# Side-chain preferences of a nanobody against a GIY-YIG domain-containing protein

The target is a GIY-YIG domain-containing protein from Planctomycetota.

Target sequence: MSRRTRRLHHRIYVVELDPAVRRERRFIRQNRYTKPGQTCLYVGSTGLDPLIRYANHLRGHKGCPLVRRHAIRLRPDLFADFPAMTWADAVATEEAWAKELREAGYAVYQH

Starting nanobody, numbered sequentially along the chain: QVQLQESGGGLVQPGGSLRLSCAASGTLLSSSTVGWYRQAPGKERELVASILSSGHTIYAESVEGRFTISRDNVKNTLYLQMNSLKPEDTAMYYCRDFRSDSWGQGTQVTVSS

Predicted complex (target, then binder):
Amino acid sequence: MSRRTRRLHHRIYVVELDPAVRRERRFIRQNRYTKPGQTCLYVGSTGLDPLIRYANHLRGHKGCPLVRRHAIRLRPDLFADFPAMTWADAVATEEAWAKELREAGYAVYQH
Amino acid sequence: QVQLQESGGGLVQPGGSLRLSCAASGTLLSSSTVGWYRQAPGKERELVASILSSGHTIYAESVEGRFTISRDNVKNTLYLQMNSLKPEDTAMYYCRDFRSDSWGQGTQVTVSS
């Protein structure tokens, strides 16, 4: 069977994090040169609806403990226009988007 | 102040090609995710293609294999090469810079026999 039908199940999402996240060791390892006052974000990708994935983070179900402890809200303004995509495209987009957000002045954590 | 100016639209027969351009000022397209959207009469605006600052590209399923997005960082210009055009590609095409949430005024593409 050819791969003519692509699986477009994955989406990028972004969560705003409370500035207290800057005290987390895992956050510090990715953000050694952050400035005070920077908005802190988590960037991820998921095969689920982003709202469902976000809820899973908050209740500790296969989520990131850093997000559970520090999440403020989803930021649809920073991700909603990305289409559903393949897993491979989502991995590449997540990496590239996190870099762009850092260059835009955000302190970004990735899983 | 970010300004985006589209050009290159027109009337073309099915199977034909067009190349759209979006000249940018007030921002560096190389530092942003930028993309092309289209809106046909009576339909919602949809993403056609985007290119991230890394160079990674994303295409709507309906255009993959036929359209190619690219960026010229020296000219600060975004392109959409549109091949094998179909009547359903008829729409107003818009350039968008995601970082500033800026849009151009649009360029019309009409594919008709």

Nothing here is measured; all structures and binding effects are computed predictions.

## CDR2 and the target surface around T93

The first variant carries I58R in CDR2, where the isoleucine contacts target loop residues F82, P83 and M85 and helix residue T93. The binder bearing I58R is predicted to stick to the target less well than the starting design, which remains the incumbent. Its placement on the target is uncertain, but a long, charged side chain probably suits this largely nonpolar patch poorly.

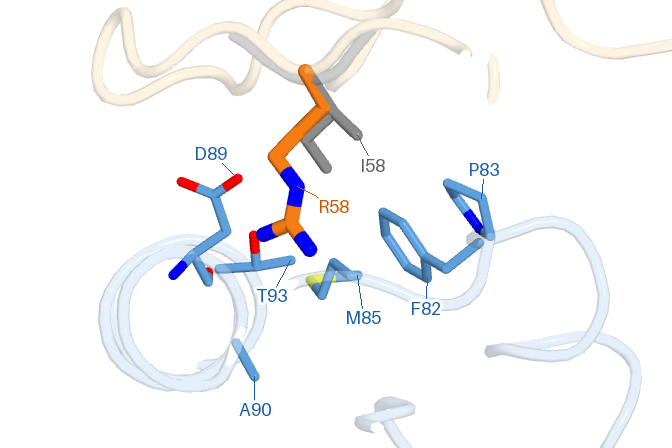
I58R overlaid on the incumbent's pose near target F82, P83, M85 and T93, with the old side chain gray, the new one orange and target residues blue. Here and below, any dashes link polar atoms that lie close in one sampled model; the description keeps to bonds found in a majority of the models.

H56F replaces a CDR2 histidine that lies against D89 and A92 on the target helix. This variant is a weaker predicted binder than the incumbent and is set aside. No reliable binding geometry emerges. Phenylalanine keeps a ring but cannot form histidine's hydrogen bonds, which may matter beside an aspartate.

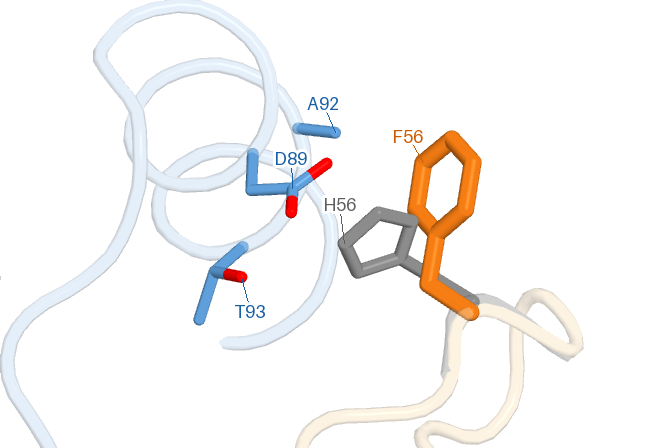
H56F beside target D89, A92 and T93.

## The CDRs around target W97

R99I changes a CDR3 arginine that only grazes target E103. With R99I, the modelled binder appears to bind far more tightly, and it becomes the incumbent. I99 nestles against target W97, E100, L101 and A104, while CDR2 contacts rearrange near target D89 and A92. The branched hydrocarbon probably covers a hydrophobic patch that arginine leaves unused.

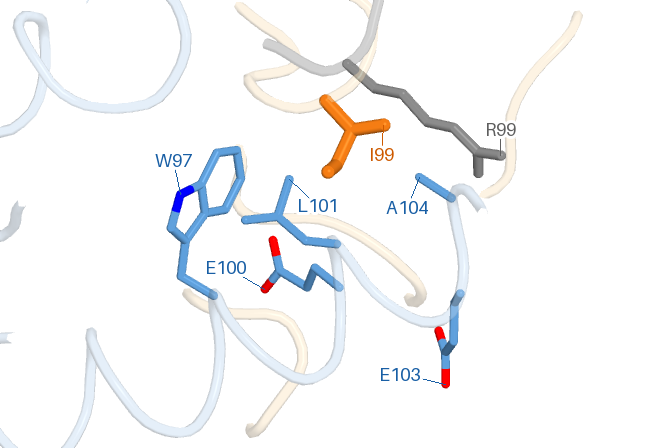
R99I among target W97, E100, L101, E103 and A104.

S31D/F98W alters a CDR1 serine at the fringe of target E100 and E103, and a CDR3 phenylalanine resting on target F82 and W97. The binder bearing both is expected to hold the target less well than the incumbent, so neither is kept. W98 retains the aromatic partners and reaches target D81, but D31 sits near the like-charged target E103. Repulsion, the larger ring or both could be responsible.

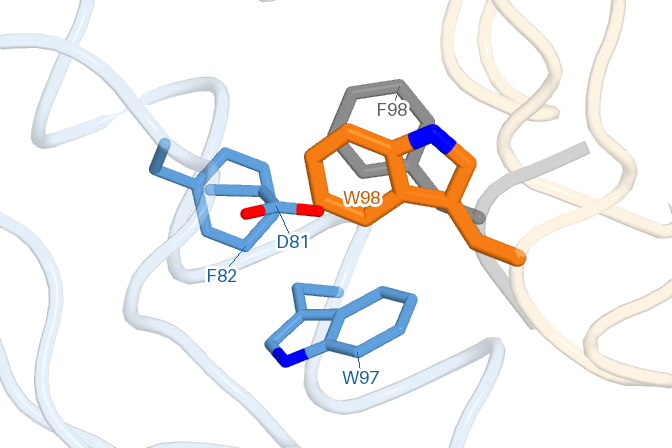
F98W beside target D81, F82 and W97.

S31R/L52Y changes the same peripheral serine along with a CDR2 leucine that touches target A92, T93 and A96. The variant is computed to be a far weaker binder than the incumbent and is dropped. It cannot be placed reliably, so contacts do not show whether the added charge or the larger, more polar side chain at 52 is at fault.

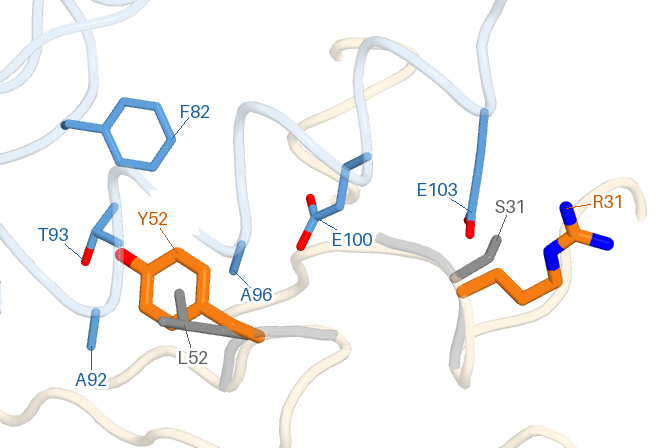
S31R/L52Y overlaid on the incumbent's pose near target A92, T93, A96, E100 and E103.

L52F/I58L changes that leucine, still against target A92, T93 and A96, and binder I58, which touches target D89 in the incumbent. With this pair, the binder is predicted to bind more tightly, and both mutations are carried forward. F52 spans target F82, T93, A96 and W97, while L58 meets target P83, M85, D89 and T93. Framework Y37 also gains a hydrogen bond to target D81. Fuller nonpolar packing between the target's loop and helix is a plausible cause, although neither mutation can be credited alone.

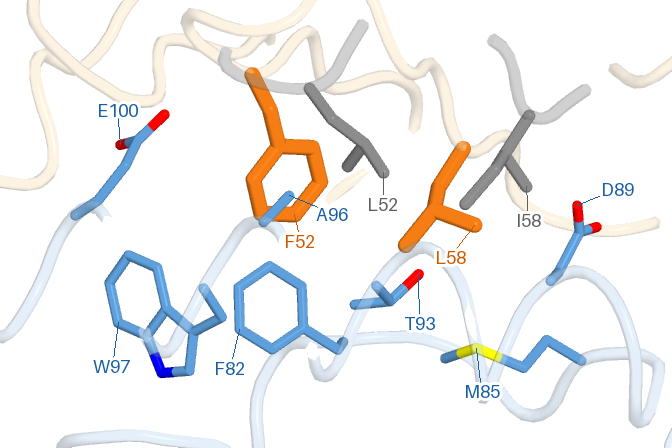
L52F/I58L among target F82, M85, D89, T93, A96 and W97.

## CDR1 and CDR2 near target E100

S32K puts a positive charge on a CDR1 position whose serine has only marginal contact with target E100. The binder bearing S32K is predicted to stick about as well as the incumbent, which stays. K32 hardly engages the glutamate either, and binder S53 loses a hydrogen bond to it. No salt bridge forms, which may be why the opposite charge brings no benefit.

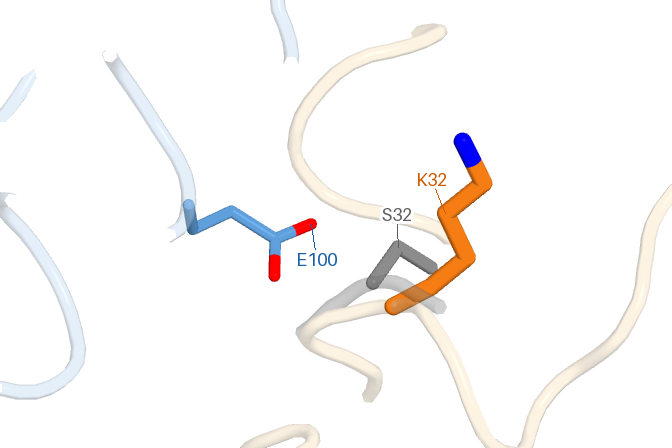
S32K near target E100.

F52Y adds a hydroxyl to the CDR2 ring seated among target F82, T93, A96 and W97. This variant is a far weaker predicted binder, and F52 is retained. The model finds no dependable arrangement for the complex. The site probably lacks either room or a hydrogen-bond partner for the hydroxyl, which could also contribute to the S31R/L52Y result.

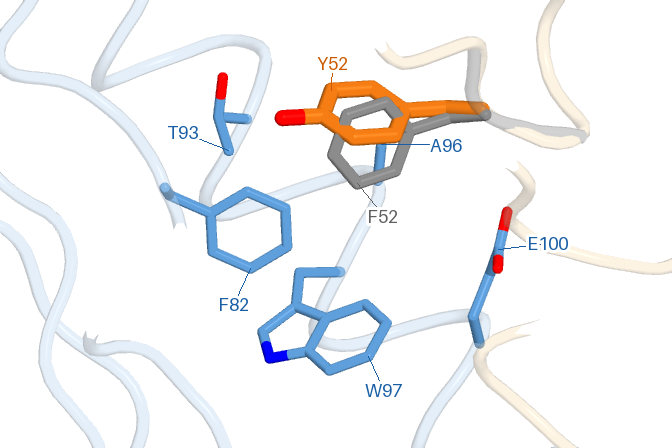
F52Y overlaid on the incumbent's pose near target F82, T93, A96 and W97.

S32E places an acid where the CDR1 serine skims target E100. With S32E, the modelled binder appears to bind about as tightly, and the incumbent is unchanged. E32 lies close to the negative charge of target E100 without an evident penalty. Tolerance of either charge suggests that these flexible side chains stay exposed to solvent.

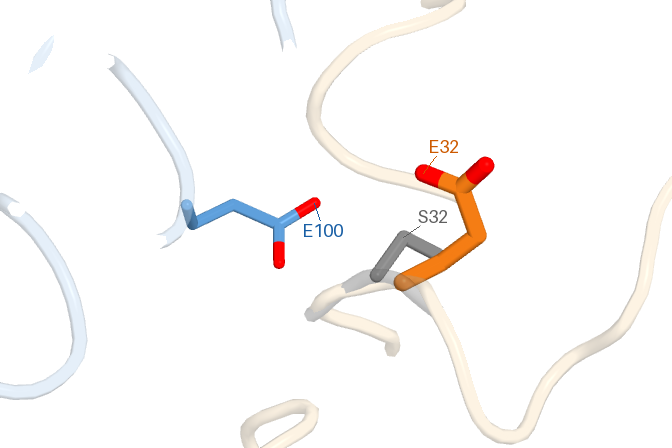
S32E near target E100.

S32Y substitutes an aromatic ring for the same serine at the edge of target E100. The binder bearing S32Y is expected to stick better than the incumbent and takes its place. Y32 lies along target E100, E103 and A104 and hydrogen-bonds to the E103 backbone, while binder S53 gains packing against E100. The wider coverage of the helix may account for the gain.

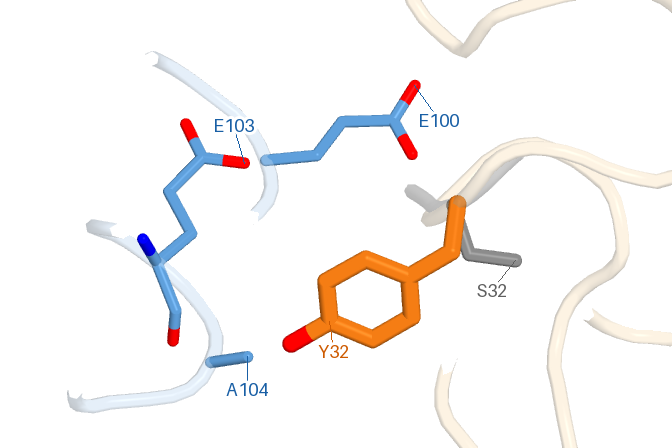
S32Y beside target E100, E103 and A104.

Y32T exchanges that tyrosine, with its contacts to target E100, E103 and A104, for a small branched residue. The variant is essentially no different in predicted binding, and the incumbent keeps Y32. T32 scarcely reaches target E100, but binder T33 and I99 now rest against that glutamate. These adjustments may compensate, so the tyrosine's own contacts do not seem indispensable.

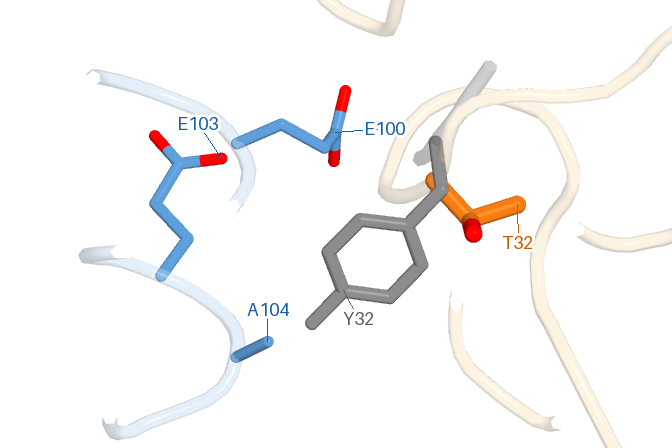
Y32T beside target E100, E103 and A104.

T33H alters the neighboring CDR1 threonine, which touches target W97 and hydrogen-bonds to target E100 through both backbone and side chain. With T33H, the binder is computed to bind far less tightly, so T33 stays. H33 contacts target F82 and W97 and keeps the backbone bond, but the side-chain bond disappears, and binder L47 and F98 lose contact with F82. Histidine probably both removes a well-placed hydroxyl and crowds its neighbors.

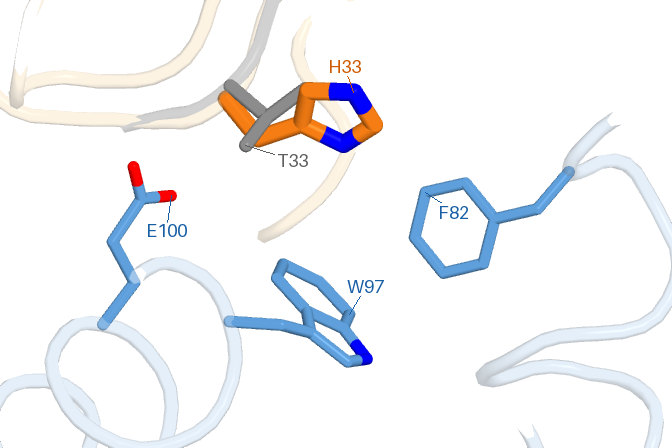
T33H among target F82, W97 and E100.

## The CDRs across the target loop and helix

L58D/F98H changes the CDR2 leucine against target P83, M85, D89 and T93 and the CDR3 phenylalanine against target F82 and W97. The binder bearing both is predicted to stick far worse than the incumbent and is discarded. Its binding geometry is unresolved. Both mutations make hydrophobic contact residues polar, and D58 could repel target D89, but their effects cannot be separated.

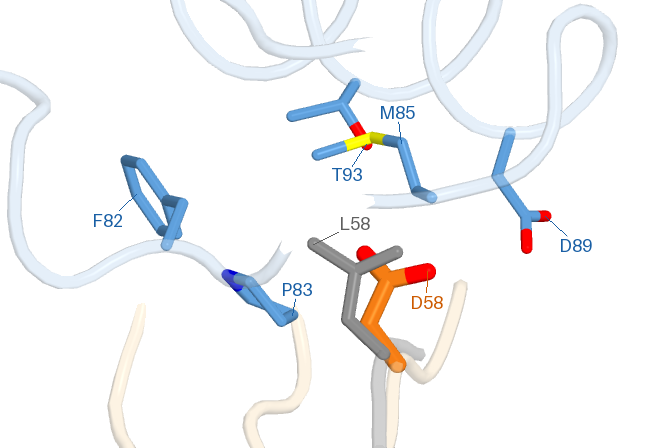
L58D overlaid on the incumbent's pose near target P83, M85, D89 and T93.

F98M replaces the CDR3 ring that meets target F82 and W97 with a flexible nonpolar chain. The variant is a weaker predicted binder than the incumbent and is not kept. M98 still touches F82 but loses W97, suggesting that hydrophobicity alone does not substitute for the shape of a phenyl ring.

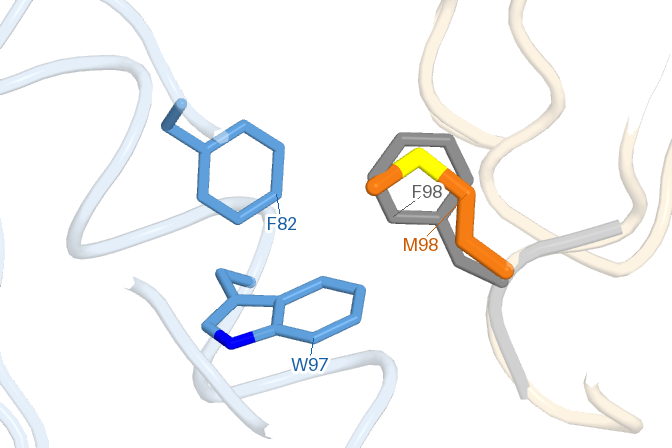
F98M beside target F82 and W97.

Y59F removes the hydroxyl from a CDR2 tyrosine that only brushes target P83. With Y59F, the modelled binder appears to bind about as tightly, and the incumbent stands. F59 is just as peripheral, so the hydroxyl probably contributes little to the interface.

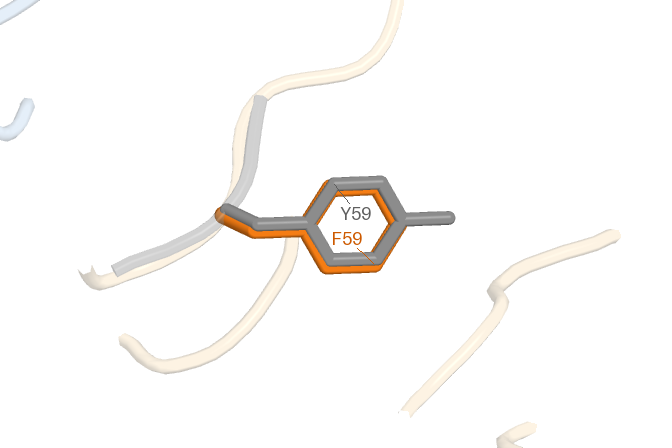
Close-up of Y59F on the binder.

I99L moves the branch point of the CDR3 side chain that contacts target W97 and A104. The binder bearing I99L is expected to hold the target far less well than the incumbent, and I99 is retained. L99 keeps W97 but loses A104, and binder S53 loses its packing and backbone hydrogen bond to target E100. Isoleucine's shape may help seat the neighboring loops on the helix.

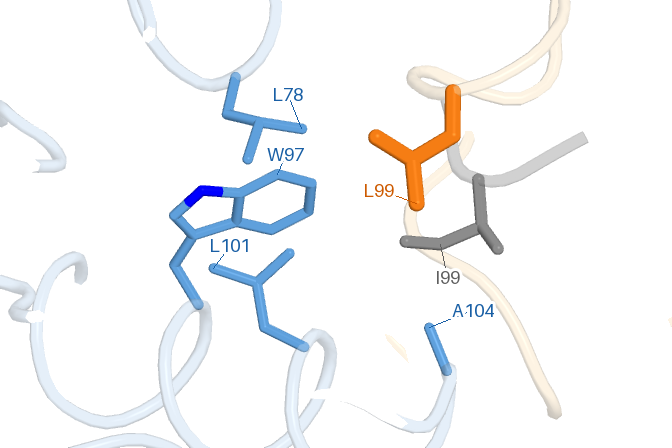
I99L among target L78, W97, L101 and A104.

F98Y adds a hydroxyl to the CDR3 ring lying against target F82 and W97. This variant is computed to be a far weaker binder than the incumbent and is set aside. Y98 keeps both partners, and only the contact between binder Y32 and target E100 is lost, so the contacts do not explain so large a drop. An unfavorable environment for the hydroxyl is one possibility.

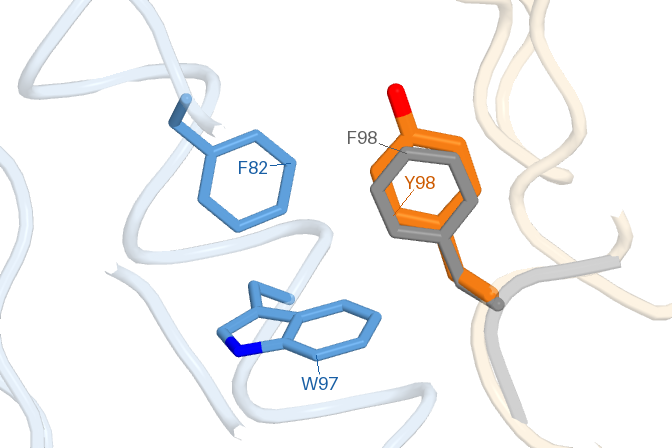
F98Y beside target F82 and W97.

Y32T/H56R changes the CDR1 tyrosine along target E100, E103 and A104 and the CDR2 histidine that touches target D89, A92 and T93, hydrogen-bonding to T93. With this pair, the binder is predicted to bind far less tightly, and neither mutation is adopted. R56 forms a salt bridge with D89 and keeps a bond to T93, but the binder shifts and its L58 loses target P83 and D89. T32 makes little contact. Because Y32T alone is neutral, the arginine is the likely cause, by itself or in combination; its salt bridge may come at the expense of nearby packing.

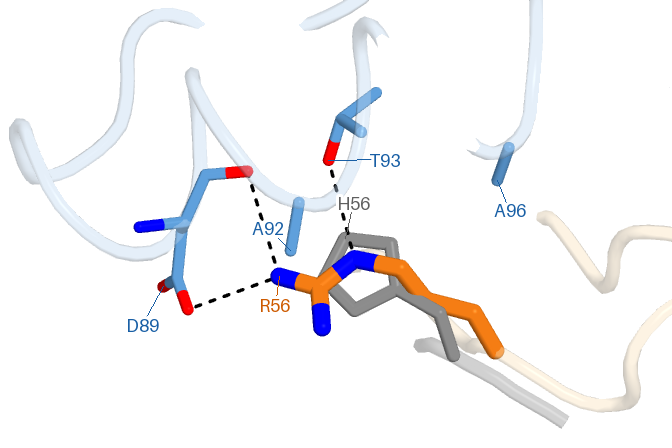
H56R beside target D89, A92, T93 and A96.

F52Y/I99L alters the CDR2 ring among target F82, T93, A96 and W97 and the CDR3 isoleucine against target W97 and A104. The binder bearing both is predicted to stick far worse than the incumbent, which remains. No trustworthy placement is found. The result agrees with the large predicted loss from each mutation alone.

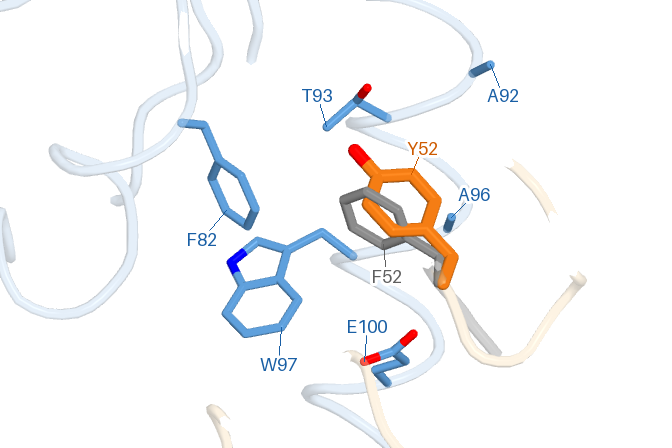
F52Y overlaid on the incumbent's pose near target F82, T93, A96 and W97.

## The whole interface

The best design overall carries S32Y/L52F/I58L/R99I. It is predicted to bind far better than the starting nanobody, and its interface is modelled with confidence.

Final sequence: QVQLQESGGGLVQPGGSLRLSCAASGTLLSSYTVGWYRQAPGKERELVASIFSSGHTLYAESVEGRFTISRDNVKNTLYLQMNSLKPEDTAMYYCRDFISDSWGQGTQVTVSS

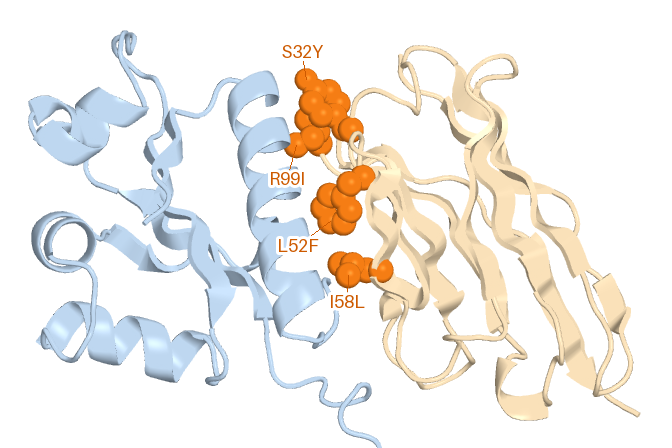
The final complex, with the target pale blue, the binder pale orange and side chains that differ from the start as orange spheres.

The predictions favor closely fitted nonpolar side chains around target F82 and W97. On the binder, this means isoleucine at 99, phenylalanine at 98, and phenylalanine at 52 paired with leucine at 58. Polar contacts flank this core: binder T33 and S53 hydrogen-bond to target E100, H56 bonds to target T93, and binder Y37 and R96 engage target D81. Threonine at 33 and histidine at 56 are preferred to the replacements tried, whereas positions 37, 53 and 96 are untested. Position 32 is permissive, with tyrosine favored over serine and threonine about as good as tyrosine, and position 59 accepts tyrosine or phenylalanine.

The predictions argue against tyrosine at 52 or 98, methionine at 98, leucine at 99, histidine at 33 and charge at 58. Although the site is acidic, none of the variants that add positive charge improves predicted binding. The favored binder matches the shape of the hydrophobic surface while preserving its hydrogen bonds to target E100.